A surface that mixes exposed hydrocarbon with charged side chains and open backbone poses a double problem: a binder must cover the nonpolar parts while giving each polar group it buries a partner. The site on this rosid protein, a PROP1-like PPR domain-containing protein, was such a surface, made of helices and their connecting loops. The binder was an antibody Fv. All structures and effects described here were computed rather than measured.

Target: MAIPEHQENSKNPMKKKKTHKTPEANFLYELNSFSKSKDLKSAISLYESAISNKTRLNQQHFNTLLYLCSIFATDPESKDLALTYGFRVFDHMMALNIHYDEASITSIARLAAVKGDGDYAFEMVKKLGDYQVLPRLRTYEPALFCFCQKLEAQKAYEVEEDINKVGLSLEEPQIAALLKVSAERG

Starting antibody: VH: QVQLVQSGAEVRKPGASTKVSCKASGYTFHFGFIHWVRQAPGQGLEWMGIIASNIRLITYAQKLQGRVTMTRDTSTSTVYMELSSLRSEDTAVYYCARLSFFLLIGGKSSDYWGQGTLVTVSS VL: QSVLTQPSSVSGTPGQRVTISCSGSSSDIDDYSFNWYQQLPGTAPKLLIYGNNFRASGVPDRFSGSKSGTSASLAISGLQSEDEADYYCAAREYNEPDVVFGGGTKLTVL

The two are predicted to dock like this:
């Protein structure tokens, strides 16, 4: 449990710990700043520094990194960097047995869809049911739009079917994409 | 599909070293981490350690600390496990594996295991 | 130093329900994830149960897992002759790289 250098001490309890920032709290503070300013390169540099310093990261840290990578993966100039680090961060979570949630999966599905891997994106959202976590429409979108863009109509219909099974309703963008793929298949 | 393909069986004398390779292949995954697990004849599974060099994480089982070294060659997608100062009780099948306990990674199965490498230590 | 204790052997007849226990003895942390593996002779282990109670792809629903604190249990209902194998539990603590395997249980189908 130990944060390498600090946690729970004792003495002088009057002067305990409220005034000291842990490396983990400082990491989150700086990461949020870079996320707000949309500065992927600085966020990655911060992440690499945390690795070198052996800062223990938690689910919130990883979700913020994954999210930031996911939004930059659609930018052609940042795509390769975002994909590289997005999947590296995900591997990091797995190596440390850190639990995922819907936000984690939405970010990973977006990264997979950018690589054209709709099957992976769809498998990830279906796995949320295994953990009794409700997916959201946004969770399904990367797989759905990926299949529609690739004109894989049968797979797009399978995503629509699963969306309906979990009680979610399609909205105009999803309906339009499904109608377009159906029309082009003729 | 992910495959882990290990090097072939080896025979070594006590006091020698063995180095087993594990090559990863498959489009969908970048191998960020690999576990090593061994199994002596008629015995159970024993975790040896994990290597995740991209995050500078290498951890060995306490029992093997000082005798085991794990390395990675990213250019060939290969990890290596070297065990030194071999004894007869190191005779085992050595597996590389990608073990995940909360499997949100897409996939076929939750784990990926190499085929195993028999290392026999005999005089 | 964490240890997972399993019975060395369990037996049953076809159609019976058997359980295999896996008992941990370490910390008071209640955040363990348990996997169960089946190993047929001469093969690598095959994942049966992950995340305490989820069946891996292709595993029949007569296999089920459960967890209580630092202990886990594998249940096999409707026992069949092909279930004769070695079974291992494995555990990981949250935010730790280490994996601990149980000693294994030989299941014999009489």
């Amino acid at each position: 449990m130990a944060i390498p250098e600090h946690q729970e001490n004792s003495k002088n309890p009057m002067k305990k710990k409220k005034t000291h920032k842990t490396p983990e709290a400082n990491f989150l503070y700086e990461l949020n700043s870079f996320s707000k300013s949309k500065d992927l390169k600085s966020a990655i540099s911060l992440y690499e520094s945390a690795i070198s310093n052996k800062t223990r990261l938690n689910q919130q840290h990883f979700n913020t990194l994954l999210y930031l990578c996911s939004i930059f993966a659609t930018d052609p100039e940042s795509k390769d960097l975002a994909l590289t680090y997005g999947f590296r961060v995900f591997d990091h979570m797995m190596a440390l047995n850190i639990h995922y949630d819907e936000a984690s999966i939405t970010s990973i599905a977006r990264l997979a869809a950018v690589k054209g891997d709709g099957d992976y994106a769809f498998e990830m959202v279906k796995k949320l049911g295994d953990y009794q976590v409700l997916p959201r429409l946004r969770t399904y979108e990367p797989a759905l739009f990926c299949f529609c863009q690739k004109l894989e109509a049968q797979k797009a219909y399978e995503v629509e079917e699963d969306i309906n099974k979990v009680g979610l309703s399609l909205e105009e963008p999803q309906i339009a994409a499904l109608l377009k793929v159906s029309a082009e298949r003729g | 599909q992910v495959q882990l393909v290990q090097s072939g069986a080896e025979v070594r004398k006590p006091g020698a070293s063995t180095k087993v390779s594990c090559k990863a292949s498959g489009y969908t995954f970048h191998f960020g981490f690999i576990h090593w697990v061994r199994q002596a004849p008629g015995q159970g599974l024993e975790w040896m350690g994990i290597i995740a060099s991209n995050i500078r994480l290498i951890t060995y089982a306490q029992k093997l600390q000082g005798r085991v070294t794990m390395t990675r060659d990213t250019s060939t997608s290969t990890v290596y496990m070297e065990l030194s100062s071999l004894r007869s009780e190191d005779t085992a099948v050595y597996y590389c594996a990608r073990l995940s306990f909360f499997l949100l990674i897409g996939g076929k199965s939750s784990d990926y295991w190499g085929q195993g490498t028999l290392v026999t230590v005999s005089s | 130093q964490s240890v997972l204790t399993q019975p060395s052997s369990v037996s049953g007849t076809p159609g019976q329900r058997v359980t295999i226990s896996c008992s941990g003895s370490s910390s008071d942390i209640d955040d363990y994830s348990f996997n169960w593996y089946q190993q047929l002779p001469g093969t690598a282990p095959k994942l049966l149960i992950y995340g305490n109670n989820f069946r891996a792809s292709g595993v029949p629903d007569r296999f089920s897992g459960s967890k209580s604190g630092t202990s886990a249990s594998l249940a096999i209902s409707g026992l069949q002759s092909e279930d004769e194998a070695d079974y291992y539990c494995a555990a990981r603590e949250y935010n730790e790289p280490d994996v601990v395997f149980g000693g294994g249980t030989k299941l014999t189908v009489l």

Numbering runs sequentially along each chain. Antibody residues are marked heavy-chain or light-chain, and unmarked residues belong to the target. Each design was compared with the baseline, the best design up to that point.

The first design, heavy-chain I50T with light-chain E96K, was computed to be strongly unfavorable. Light-chain Glu96, in CDR-L3, had formed a salt bridge with Arg56, whereas heavy-chain Ile50 only grazed Ala95. A lysine facing an arginine suggested repulsion, but the variant could not be placed reliably on the target.

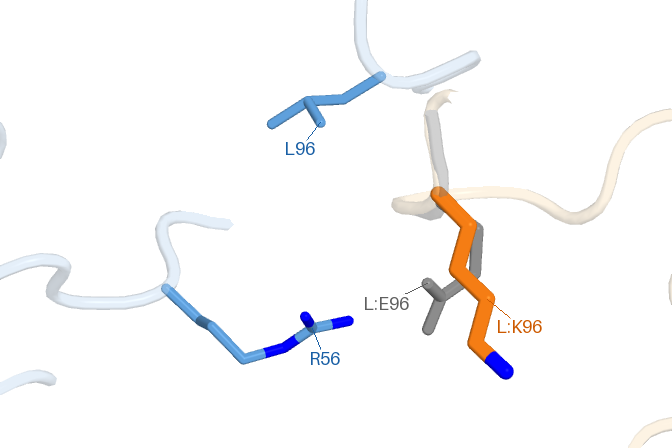
Light-chain E96K near Arg56 and Leu96, overlaid on the earlier pose, with the old side chain gray, the new one orange and target residues blue. These views use one predicted model apiece and draw its polar contacts as dashes; some don't hold up in repeat predictions, and the text doesn't count them.

Heavy-chain L104D with light-chain R92L/N95F was also computed to be highly unfavorable. Heavy-chain Leu104 had rested on Lys127. Light-chain Arg92 had hydrogen-bonded to the backbone of Met94 and Ala95, which leucine's side chain cannot do, and light-chain Asn95 had fitted against Arg56 and Ile98. No dependable pose emerged to apportion the loss.

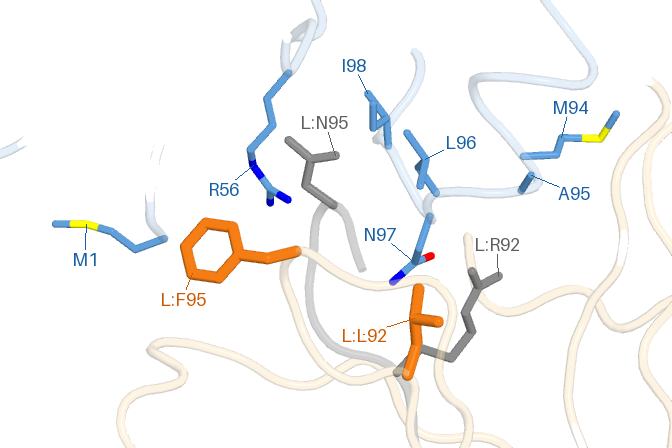
Light-chain R92L/N95F overlaid on the earlier pose, beside Arg56 and the stretch from Met94 to Ile98.

Heavy-chain F31R, in CDR-H1, was computed to be neutral. The phenylalanine had scarcely reached Asp91, and the arginine found no lasting partner. The starting antibody remained the baseline.

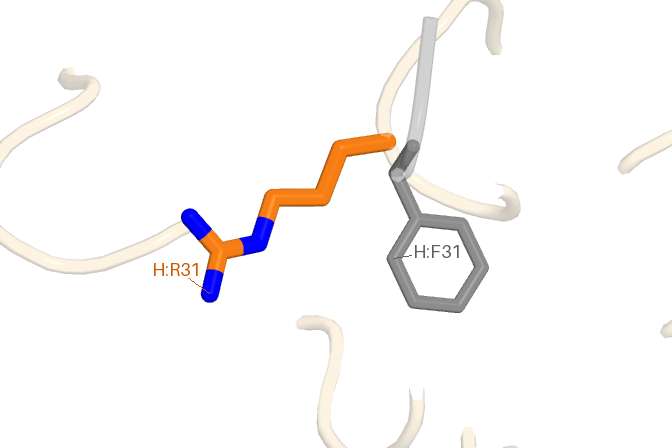
Heavy-chain F31R, with no target residue close enough to be drawn.

For heavy-chain F29Y, in the same loop, the computed effect was favorable. Phenylalanine had leaned on Tyr120 alone. Tyrosine kept that contact, reached Phe87, Lys115 and Asp117, and hydrogen-bonded to the aspartate, while neighboring heavy-chain His30 gained contacts with Phe87 and Met94. The hydroxyl apparently anchored the ring at the polar edge of an aromatic patch. This design became the baseline.

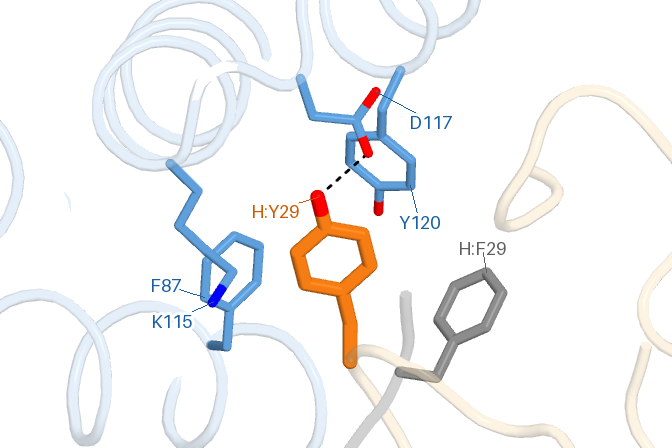
Heavy-chain F29Y among Phe87, Lys115, Asp117 and Tyr120.

Heavy-chain F102R with light-chain F54K/Y94E was computed to be favorable. In CDR-H3, heavy-chain Phe102 had only packed against the target; arginine added hydrogen bonds to the side chain and backbone of Asn97. Light-chain Glu94 traded the tyrosine's bond to the Gln59 backbone for bonds to His99. Light-chain Lys54 lay on Asp130 and Tyr131 as phenylalanine had, now with a charge complementary to the aspartate. Polar groups seemed to suit this region, although no replacement was isolated. All three were carried forward.

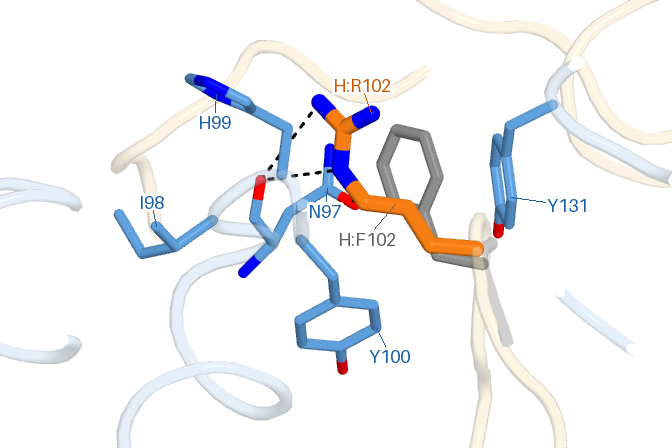
Heavy-chain F102R beside Asn97, Ile98, His99, Tyr100 and Tyr131.

The combination heavy-chain F33L/N54P was computed to be unfavorable. Leucine still covered Met94 and Ala95, and proline still met Arg88. However, Asp91 lost its backbone hydrogen bond from heavy-chain Gly32 and its salt bridge with heavy-chain Arg98. A new bond from heavy-chain His30 to Asp91 apparently did not compensate.

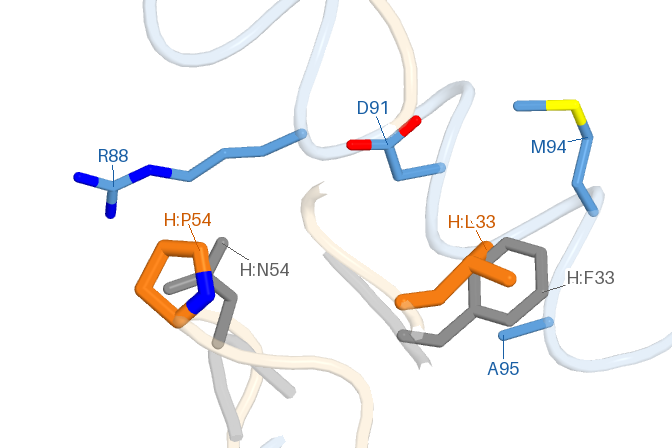
Heavy-chain F33L/N54P with Arg88, Asp91, Met94 and Ala95.

Heavy-chain R98L/F101Y with light-chain Y50F gave an unfavorable computed result. Leucine abandoned the arginine's salt bridge to Asp91, and removing the hydroxyl of light-chain Tyr50, a framework residue, cost a hydrogen bond to Asp130. Heavy-chain Tyr101 gained packing on Met94 and light-chain Phe50 on Tyr131, probably a poor exchange for two polar contacts.

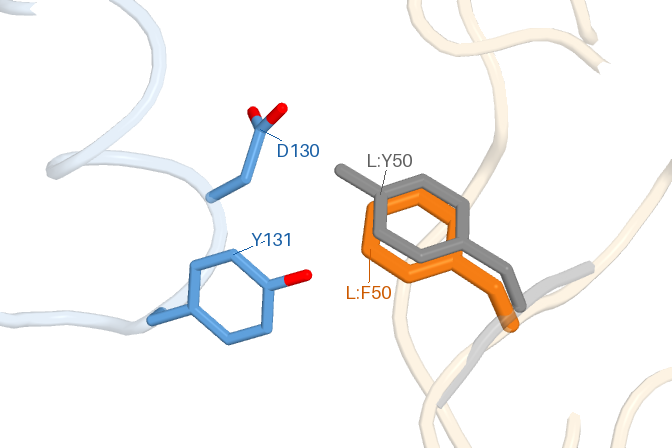
Light-chain Y50F near Asp130 and Tyr131, with the old binder overlaid on the new pose.

With heavy-chain G32K/R102Y and light-chain N95S, the computed change was sharply unfavorable. Heavy-chain Lys32 lost glycine's backbone bond to Asp91, and heavy-chain Tyr102 touched only Tyr100, forfeiting the bonds to Asn97. Light-chain Ser95 kept a backbone bond with Leu96 but released Arg56, Leu57 and Ile98. Any of these losses could have contributed.

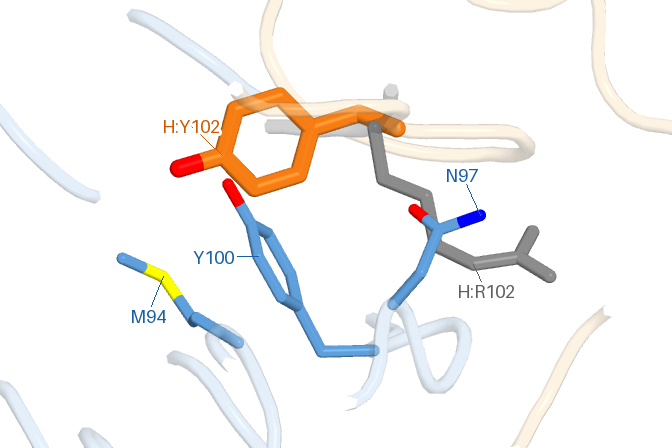
Heavy-chain R102Y near Met94, Asn97 and Tyr100, with the old binder overlaid on the new pose.

Heavy-chain N54F with light-chain R92Q was computed to be favorable. In CDR-H2, phenylalanine packed on Arg88 as asparagine had, offering it a broader face. Light-chain Gln92 preserved the arginine's hydrogen bond to the Ala95 backbone and added one through its own backbone to Asn97, which also gained a bond from light-chain Ser33. Both replacements entered the baseline.

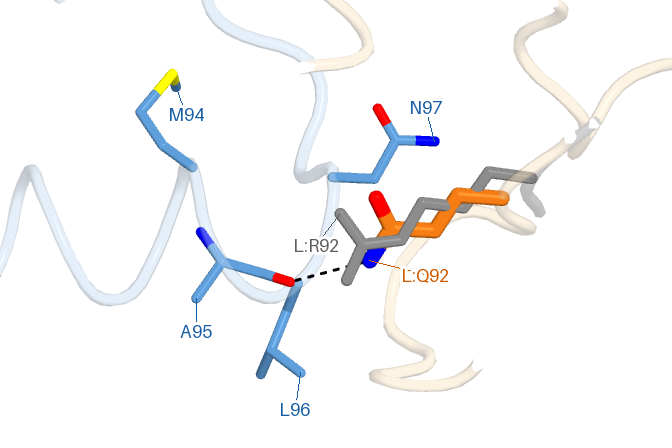
Light-chain R92Q beside Met94, Ala95, Leu96 and Asn97.

The reversal, light-chain Q92R alone, was computed to be unfavorable. Arginine still bonded to Ala95 and also touched Leu96, but the backbone bond to Asn97 disappeared, and heavy-chain Arg102 came away from Ile98. Glutamine therefore had value of its own, perhaps because a shorter, neutral donor fitted this loop better.

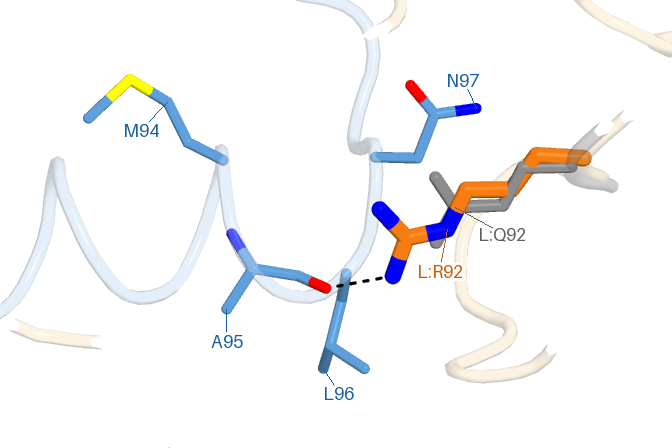
Light-chain Q92R along Met94 to Asn97, with the old binder overlaid on the new pose.

Heavy-chain I55L with light-chain Q92E was computed to be very unfavorable. Leucine kept the isoleucine's contacts with Ile51 and His92 and added Tyr47. Glutamate lost the hydrogen bonds to Ala95 and Asn97, and heavy-chain Arg102 lost its bond to the Asn97 backbone. A carboxylate cannot donate to a backbone carbonyl, making glutamate the likelier cause, though it was not tested alone.

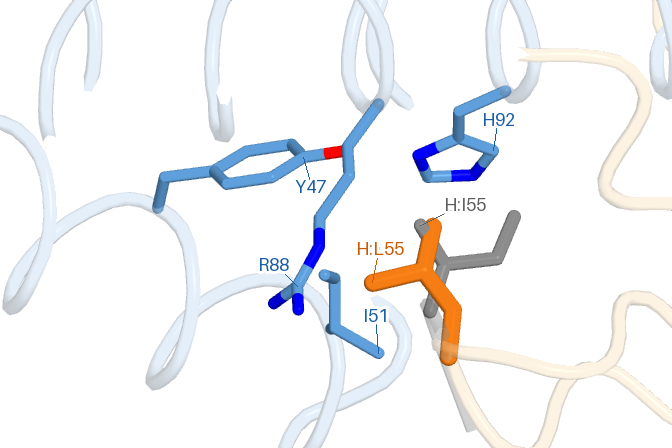
Heavy-chain I55L among Tyr47, Ile51, Arg88 and His92.

For heavy-chain Y29W/I55L/R102F, the computed outcome was unfavorable. Tryptophan merely brushed Asp91 and Lys115, giving up the tyrosine's packing and its bond to Asp117. Leucine retained His92 but lost Ile51. Phenylalanine lay on His99, Tyr100 and Tyr131 without arginine's bonds to Asn97. Aromatic bulk appeared not to substitute for well-placed donors.

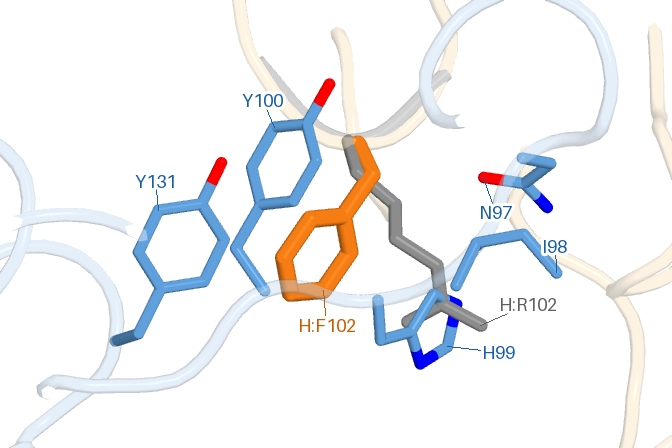
Heavy-chain R102F beside Asn97, Ile98, His99, Tyr100 and Tyr131.

Heavy-chain F101R/G106L with light-chain Y50F was computed to be strongly unfavorable. The arginine reached Asn97, the leucine Tyr120 and the phenylalanine Tyr131, where their predecessors had made little or no contact in this baseline. Light-chain Ser33 lost its bond to Asn97, but the contacts did not explain so large a decline. Replacing glycine may have strained CDR-H3.

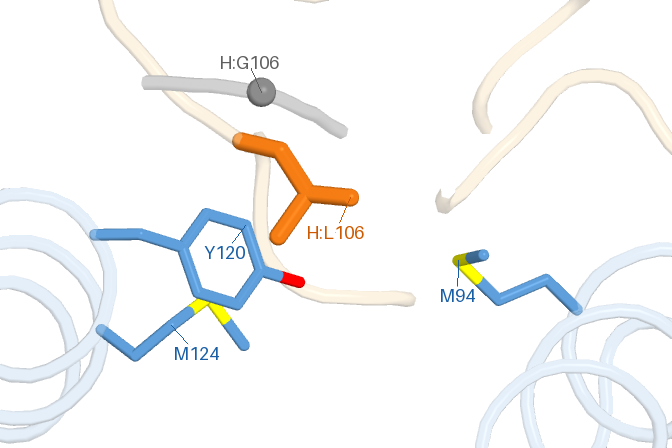
Heavy-chain G106L near Met94, Tyr120 and Met124.

Heavy-chain G32K with light-chain N95I was computed to be unfavorable. Lysine packed on Asp91 without a salt bridge, and glycine's backbone bond was again lost. Isoleucine kept the asparagine's packing on Arg56 and Ile98 but lost its hydrogen bonds to Arg56 and Leu57, suggesting that similar size was not enough.

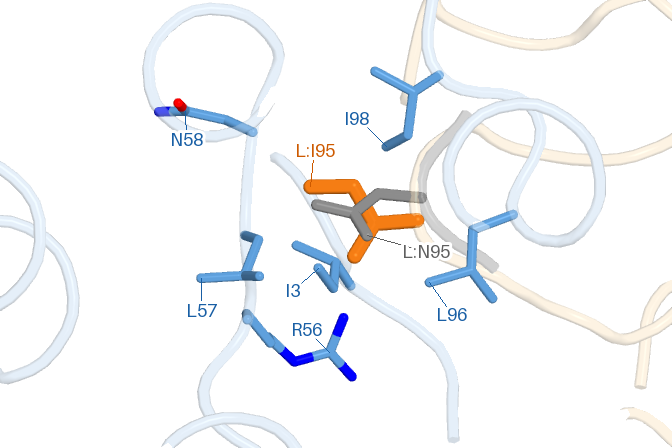
Light-chain N95I with Arg56, Leu57, Asn58, Leu96 and Ile98.

The best design overall carried heavy-chain F29Y/N54F/F102R and light-chain F54K/R92Q/Y94E. It was computed to be far more favorable than the starting antibody, with a confidently predicted interface.

Final antibody: VH: QVQLVQSGAEVRKPGASTKVSCKASGYTYHFGFIHWVRQAPGQGLEWMGIIASFIRLITYAQKLQGRVTMTRDTSTSTVYMELSSLRSEDTAVYYCARLSFRLLIGGKSSDYWGQGTLVTVSS VL: QSVLTQPSSVSGTPGQRVTISCSGSSSDIDDYSFNWYQQLPGTAPKLLIYGNNKRASGVPDRFSGSKSGTSASLAISGLQSEDEADYYCAAQEENEPDVVFGGGTKLTVL

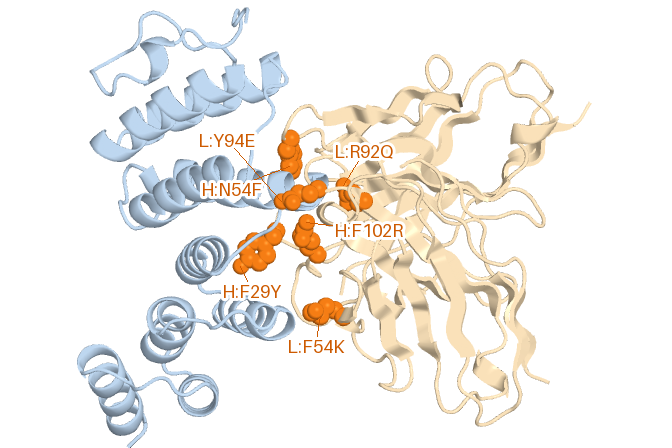
The final complex, with the target pale blue, the binder pale orange and side chains that differ from the start as orange spheres.

The predictions favored precisely placed hydrogen bonds around a nonpolar center. The clearest preferences, each isolated by a single replacement, were heavy-chain Tyr29 beside Asp117 and light-chain Gln92 at Ala95 and Asn97. Evidence from combined replacements supported a donor such as heavy-chain Arg102 at Asn97, polar light-chain Glu94 and Asn95 at His99 and Leu57, and heavy-chain Gly32 against Asp91. Charges were complementary, with light-chain Glu96 facing Arg56, light-chain Lys54 near Asp130 and heavy-chain Arg56 facing Glu48. Nonpolar heavy-chain residues supplied the packing: Phe33 on Met94 and Ala95, Phe54 on Arg88, Ile55 on Ile51 and His92, and Leu103 and Ile105 around Phe90. The predictions disfavored designs that put like charges together, set a carboxylate against a backbone carbonyl, enlarged heavy-chain Gly32 or Gly106, or exchanged hydrogen bonds for packing alone.